Side-chain edits in a minibinder for A-type ATP synthase subunit F

The binder covers a largely hydrophobic surface of A-type ATP synthase subunit F from a Candidatus Bathyarchaeota archaeon, formed by strands and helices and edged by loops. It is a minibinder of 69 residues in three helices.

Target sequence: MGKIAIVADQDTAMLFKLGGIRHTYAVRSQEEVEKVIKEIVEGGDFSVLILMERFAEVVQPLLTRMMKTQKYPIAITIPDRKGPIEKEVDPVFEIIKEALGVELKIKKKG

Starting binder sequence: MSKEEILETAKRRAKRLKKKLEKAEKKNKDVSLDEKEMLKALAGYVLLQMAGYGFDKDDFIEVVKDVMN

In silico complex, binder last:
């Protein structure tokens, strides 16, 4: 079973973690991105790495070098969000966790 | 951007991510992605698109259901 790793800024990583992804990595600098990518590629059993577009350009040489000997993870780049995330997101996070729990239970029983 | 445009963008971007995840799954010999992992990733991405623009939980649930359909 494949796992997904997500590397992003703090706000984005928090949103994915609240969505239920266990392996979210909040990074603040190019040095942190490179360190985390090395850990994910070398040490993890990840099938997919989701990476914010703004980080993808800075780590592409590293990813290219590491992927010469490894098939996994497959890197997927997603667009960065524009604009700030408002502080009133916390109640929404709890609602989303609850909604995801309901959807998973329905599929499991159906 | 209106709420309708944000909602439509969230659907479009999440469906594109779903297709990328499915393509990556097909290239992986050993392991398919768990439906639970795909749902979690798509839900997180939909939340990223919609958070902070005044959507409620019903709006979010509808978008996620549409994307997974």
């Amino acid at each position: 079973m494949g796992k997904i790793a997500i590397v992003a800024d703090q706000d984005t990583a928090m949103l994915f973690k609240l969505g239920g992804i266990r392996h979210t990595y909040a990074v603040r600098s190019q040095e942190e991105v490179e360190k985390v990518i090395k850990e994910i590629v070398e040490g993890g059993d990840f099938s997919v790495l989701i990476l914010m577009e703004r980080f993808a350009e800075v780590v592409q040489p590293l990813l290219t070098r590491m992927m010469k000997t490894q098939k996994y993870p497959i890197a997927i780049t997603i667009p960065d969000r524009k604009g700030p995330i408002e502080k009133e997101v916390d109640p929404v996070f709890e609602i989303i966790k609850e909604a995801l729990g309901v959807e998973l239970k329905i599929k499991k029983k159906g | 951007m209106s709420k309708e445009e944000i909602l439509e963008t969230a659907k479009r971007r999440a469906k594109r991510l779903k297709k990328k995840l499915e393509k990556a799954e097909k290239k992986n010999k050993d392991v398919s992605l768990d439906e639970k992992e795909m749902l979690k990733a798509l839900a997180g991405y939909v939340l990223l698109q919609m958070a902070g623009y005044g959507f409620d939980k019903d709006d979010f649930i509808e978008v996620v259901k549409d994307v997974m359909n």

All structures here are computed, and the binding outcomes are predictions drawn from them, not measurements. Each variant is built on and compared with the reference, the best design so far. Edits are always in the binder, and the target's residues are marked as such.

With A51D/K57V, predicted association with the target seems to hold. Loop residue 51 keeps its hydrogen bond to target R81, which uses the binder's backbone and so can survive a side-chain swap. In helix 3, valine loses the lysine's contact with target I95, and the pose shifts. Neither edit is kept.

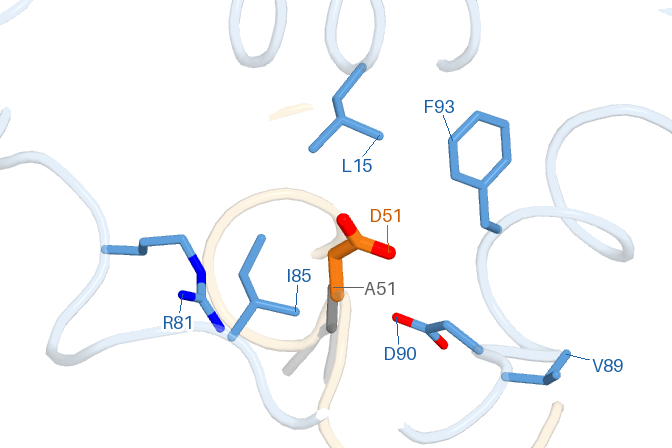
A51D near target L15, R81 and F93, with the old side chain gray, the new one orange and target residues blue. The close-ups each come from a single predicted structure, whose polar contacts are dashed; a bond that most other predictions lack is treated as absent in the text.

In the N28H/K40A variant, the binder's modelled hold is stronger. Loop residue 28 moves from target Y72 to I74. In helix 2, alanine still meets target G20 and I21 but gives up G19. A small, uncharged side chain may suit this glycine-rich patch, though either edit could be responsible. This becomes the reference.

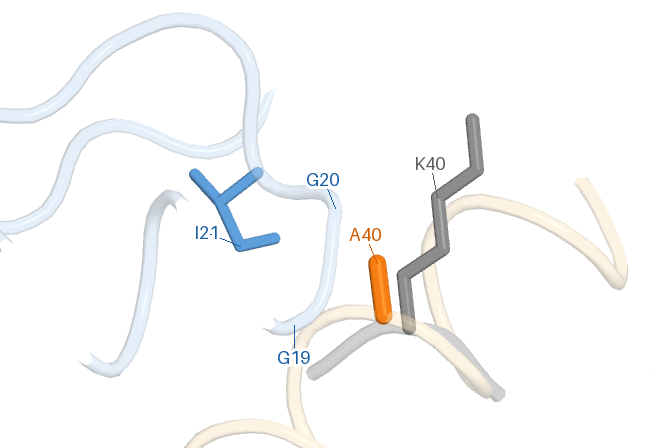
K40A beside target G19, G20 and I21.

E37D/F60I is predicted to bind more loosely than the reference. The shorter acid in helix 2 only grazes target I4, where glutamate packed, and residue 60 in helix 3 trades target V92 for I96. Lost reach or lost aromatic bulk could explain it. Both edits are dropped.

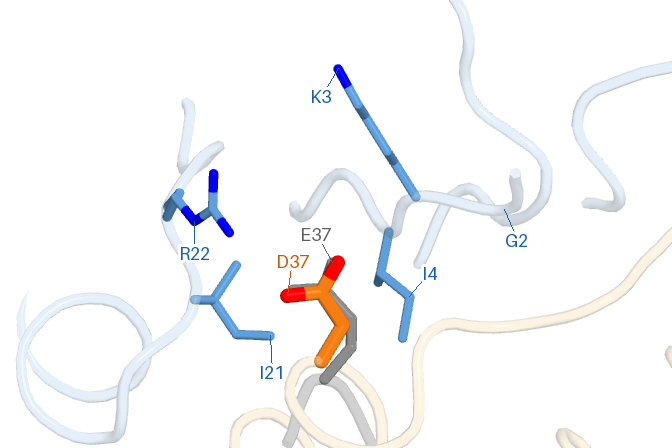
E37D near target G2, I4 and I21.

In the E35D/A40G variant, computed recognition of the target is intact. Neither acid at helix 2 position 35 makes a steady contact. Glycine at 40 merely brushes target G20 and I21, suggesting that alanine's methyl contributes little. The reference stays.

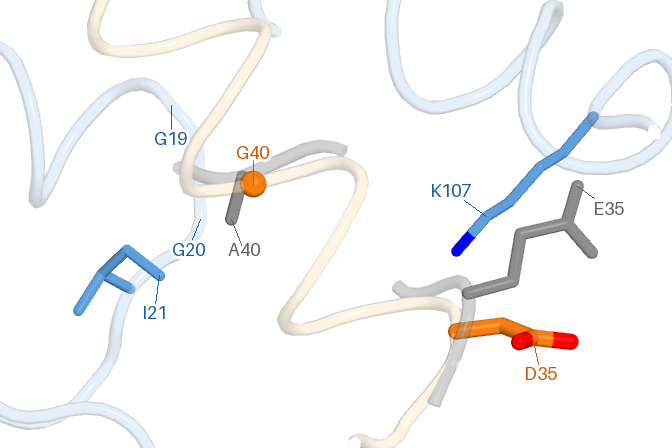
A40G and E35D, with target G19, G20, I21 and K107.

Predicted affinity after Y45E is greatly improved. The helix 2 tyrosine lay against target F16 and I78 and hydrogen-bonded to the backbone of P79, while glutamate hardly reaches F16 or I78. Elsewhere, binder A43 now meets target G19, L48 meets target F16, and Y53 hydrogen-bonds to target R81. Removing the ring may let its neighbours settle more closely. Y45E is carried forward.

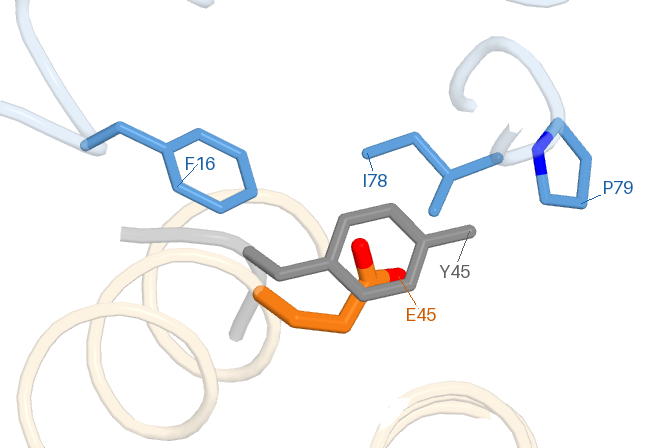
Y45E beside target F16, I78 and P79.

With D30G/S32D, predicted association improves. Both lie in the loop after helix 1. Glycine hydrogen-bonds to target Y72 through its backbone, and residue 32 keeps its backbone pairing with target G2. Binder V31 gains packing on target V48 and I74, and D34 on target M1. Glycine's freedom may help the loop lie flat, but the edits are not separated. This is the new reference.

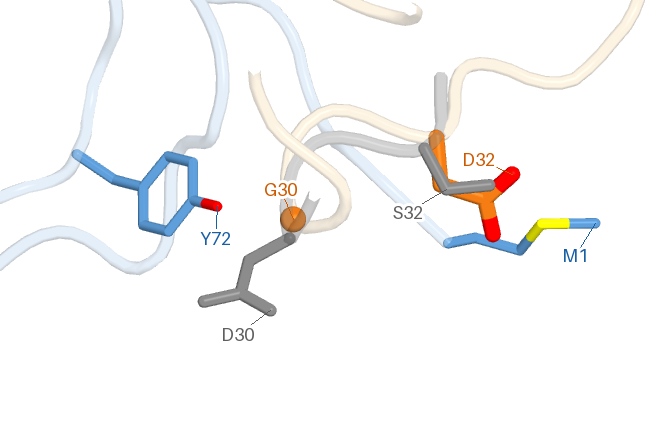
D30G and S32D, with target M1 and Y72.

In the K15R/A51S variant, the modelled hold is weaker. Position 15 in helix 1 has no steady contact either way. The more polar serine at 51 loses target F93, and binder Y53 loses its hydrogen bonds to target R81 and K82. Binder R13 also loses its bond to target D80. These losses may account for the decline, and the pair is dropped.

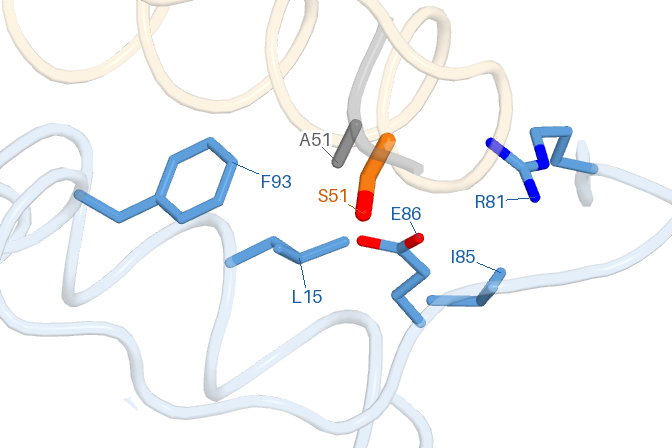
A51S near target L15, R81 and F93.

L33S/E45L is predicted to be far looser than the reference. Loop residue L33 rested on target G2, I4 and V48, a greasy patch that serine leaves uncovered. Leucine at 45 only skims target F16. The pose shifts, and helix 1 loses its hydrogen bonds to the backbone of target T77 and D80. Losing a hydrophobic anchor is a plausible cause, though E45L may share the blame.

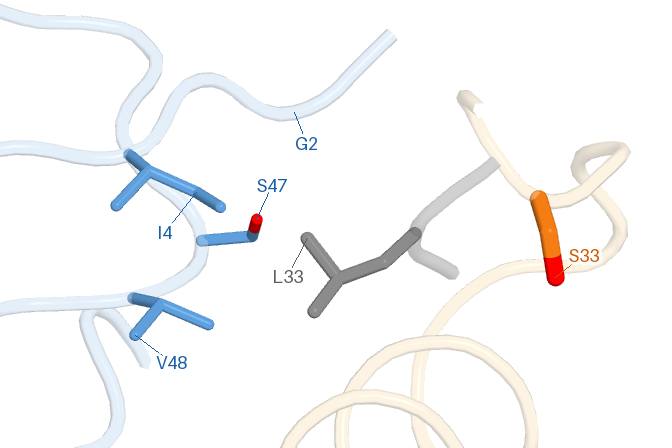
L33S near target G2, I4, S47 and V48.

In the A43S variant, computed recognition is intact. Serine in helix 2 sits on target G19 as alanine did, so this spot appears to have room for a hydroxyl. The edit is not kept.

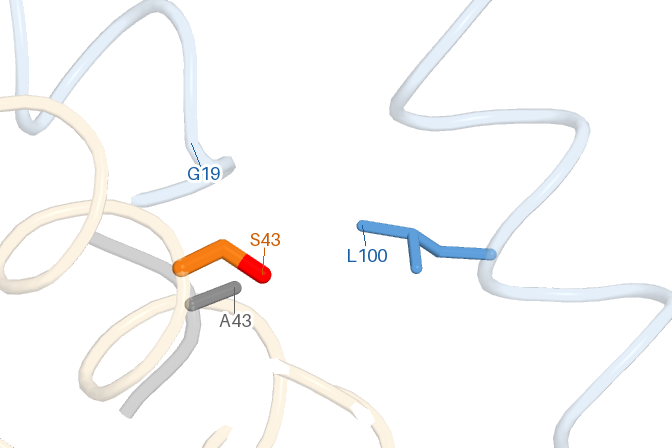
A43S with target G19 and L100.

Predicted affinity after A43S/A51S is about unchanged. Residue 43 stays on target G19. Serine at 51 again loses target F93, and binder Y53 again loses its hydrogen bond to target R81. Those losses are therefore tolerable here, and A51S alone is a doubtful explanation for the K15R/A51S decline. The reference stays.

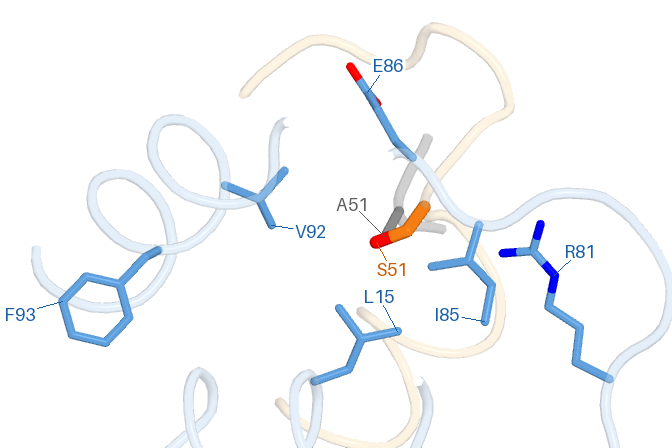
A51S beside target L15, R81, V92 and F93.

With K29P, predicted association seems to hold. Lysine and proline both sit at the fringe of target Y72, and the loop apparently accommodates proline's restricted backbone. Nothing is carried forward.

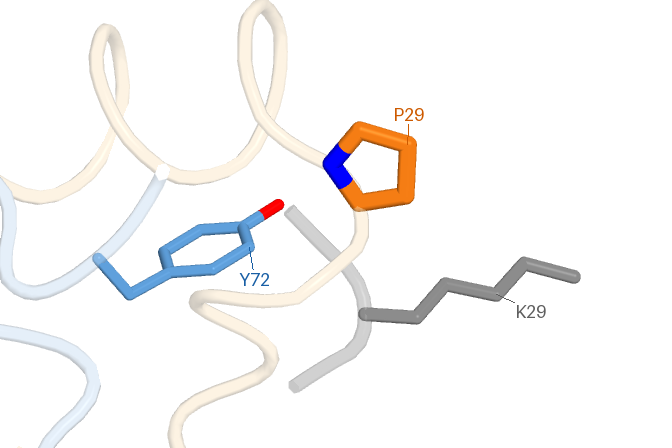
K29P next to target Y72.

In the E35Q/G44P variant, the modelled hold is much weaker. E35, which in this reference touches the oppositely charged target K108, loses that contact as glutamine. Proline presses on target L15 and F16, which glycine barely reached. It also removes a backbone hydrogen-bond donor inside helix 2, so distortion is a likely cause, although the edits are not tested apart.

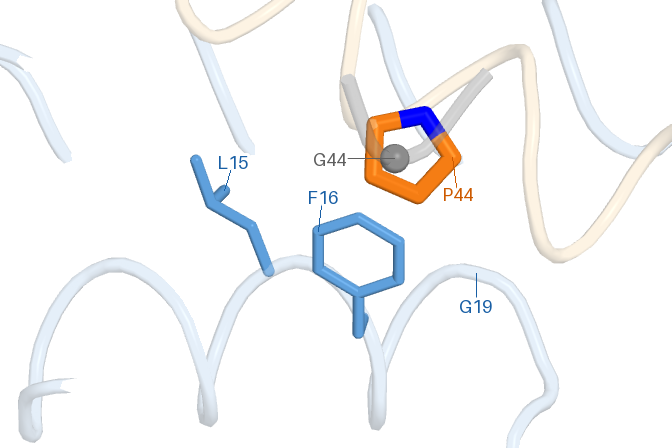
G44P against target L15, F16 and G19.

E37F is predicted to be far looser than the reference. Phenylalanine packs on target I4, which glutamate now only brushes. However, the pose shifts: binder L21 leaves target V48, H28 leaves target Y72, and D32 loses its backbone pairing with target G2. The ring seems too bulky for this site, gaining a contact at its neighbours' expense.

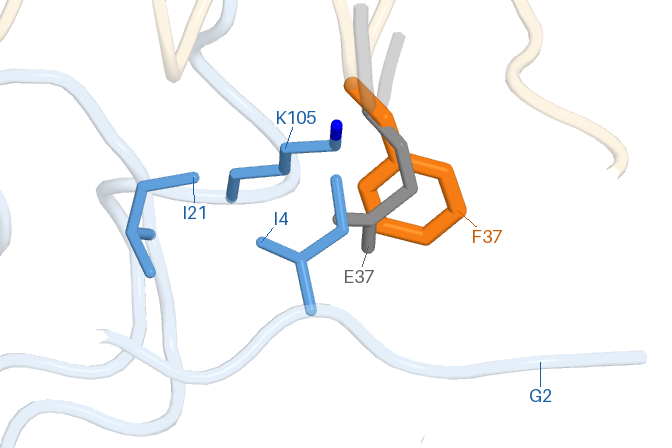
E37F near target G2, I4 and I21.

In the L21F/E37D variant, computed recognition is much poorer. In helix 1, phenylalanine keeps target I76 but exchanges V48 for I4, which aspartate at 37 also touches. Binder V31 loses target V48 as well. The larger ring may crowd this cluster, but E37D has now appeared in two weaker variants and cannot be cleared.

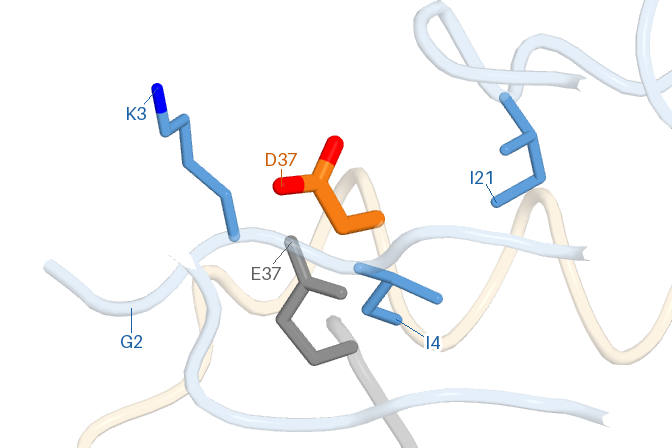
E37D beside target G2, K3, I4 and I21.

Predicted affinity after A43T/L47F is about unchanged. Threonine stays on target G19. Phenylalanine in helix 2 keeps the leucine's contacts with target L15, L18 and I96 and adds G19 and F93, while binder I61 loses target A99. This hydrophobic site appears to accept a ring without rewarding it, and the reference stays.

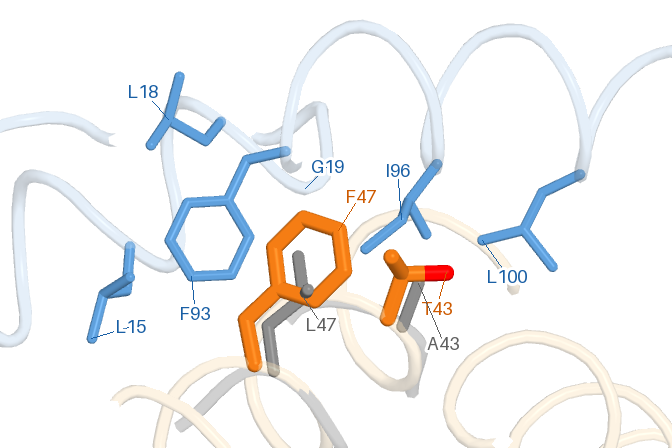
L47F and A43T among target L15, L18, G19, F93, I96 and L100.

With V31L/E45L, predicted association deteriorates sharply. The longer leucine at 31 leaves target V48 and I74 for S47, while staying on Y72. Binder G30 loses its hydrogen bond to target Y72, and L33 loses target I4, suggesting a displaced loop. Leucine at 45 packs on target F16, and binder A43 leaves target G19. Both E45L variants fare badly, but each also alters the loop.

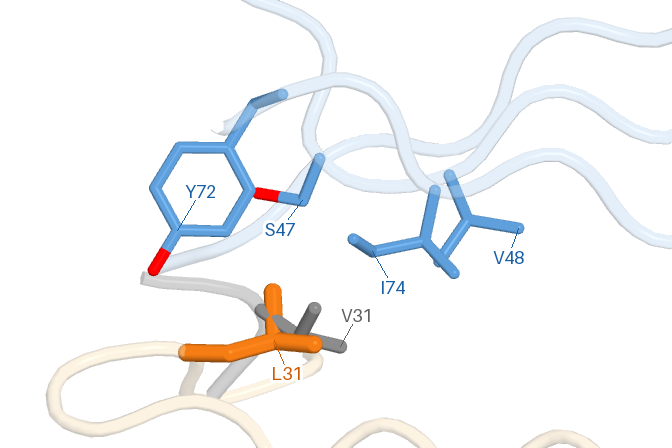
V31L near target S47, V48, Y72 and I74.

In the E37N variant, the modelled hold is about the same. Asparagine packs on target I4 and hydrogen-bonds to the backbone of G2, without a clear gain. Since it is about the size of aspartate, shortness alone is unlikely to explain the E37D results. The edit is not kept.

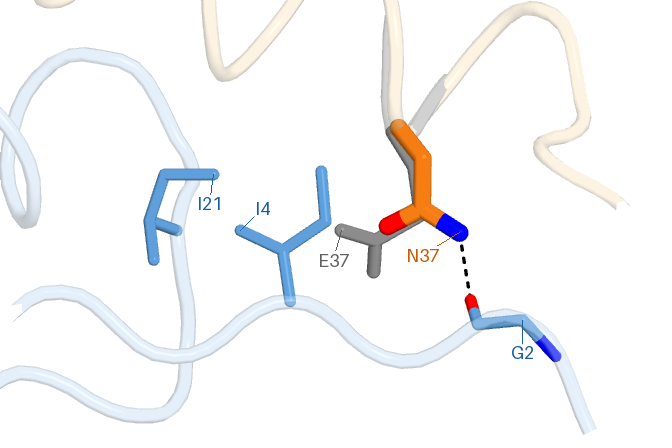
E37N with target G2, I4 and I21.

The best design overall carries N28H/D30G/S32D/K40A/Y45E. It is predicted to bind far better than the start, and its interface is modelled with confidence.

Final binder sequence: MSKEEILETAKRRAKRLKKKLEKAEKKHKGVDLDEKEMLAALAGEVLLQMAGYGFDKDDFIEVVKDVMN

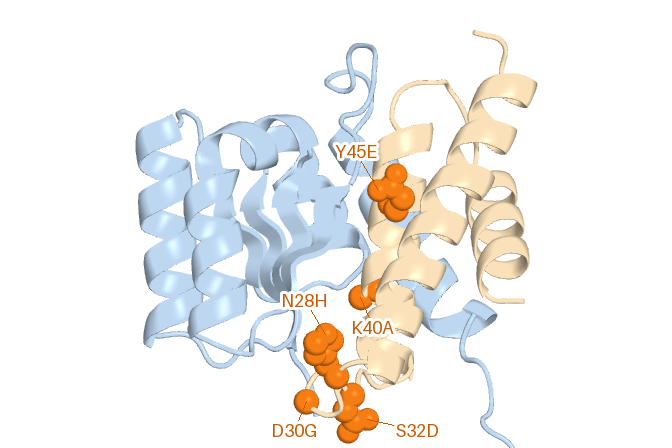
The final complex, with the target pale blue, the binder pale orange and side chains that differ from the start as orange spheres.

The predictions favor a binder that covers this target's hydrophobic surface with closely fitting aliphatic side chains. Binder L17, L21, V31 and L33 cover the strand residues, target I4, V48, I74, I76 and I78. Binder L47 and L48 meet the helix bearing target L15, with phenylalanine also tolerated at 47, while F60, I61 and V64 lie along the helix running through target I96 and L104. Around the edges, binder R13, K20, G30, D32, L48, A51 and Y53 supply hydrogen bonds, many involving backbone.

The models also favor small residues at binder positions 40 and 43, opposite target G19 to I21, glutamate rather than tyrosine at 45, and glycine at 30 paired with aspartate at 32. Position 37 does best with glutamate or asparagine and poorly with phenylalanine. On the less certain evidence of paired edits, they disfavor larger residues at 21 and 31, serine at 33, aspartate at 37, proline at 44 and leucine at 45. An added contact often brings no predicted gain, so judge each side chain by how well the rest of the interface stays seated around it.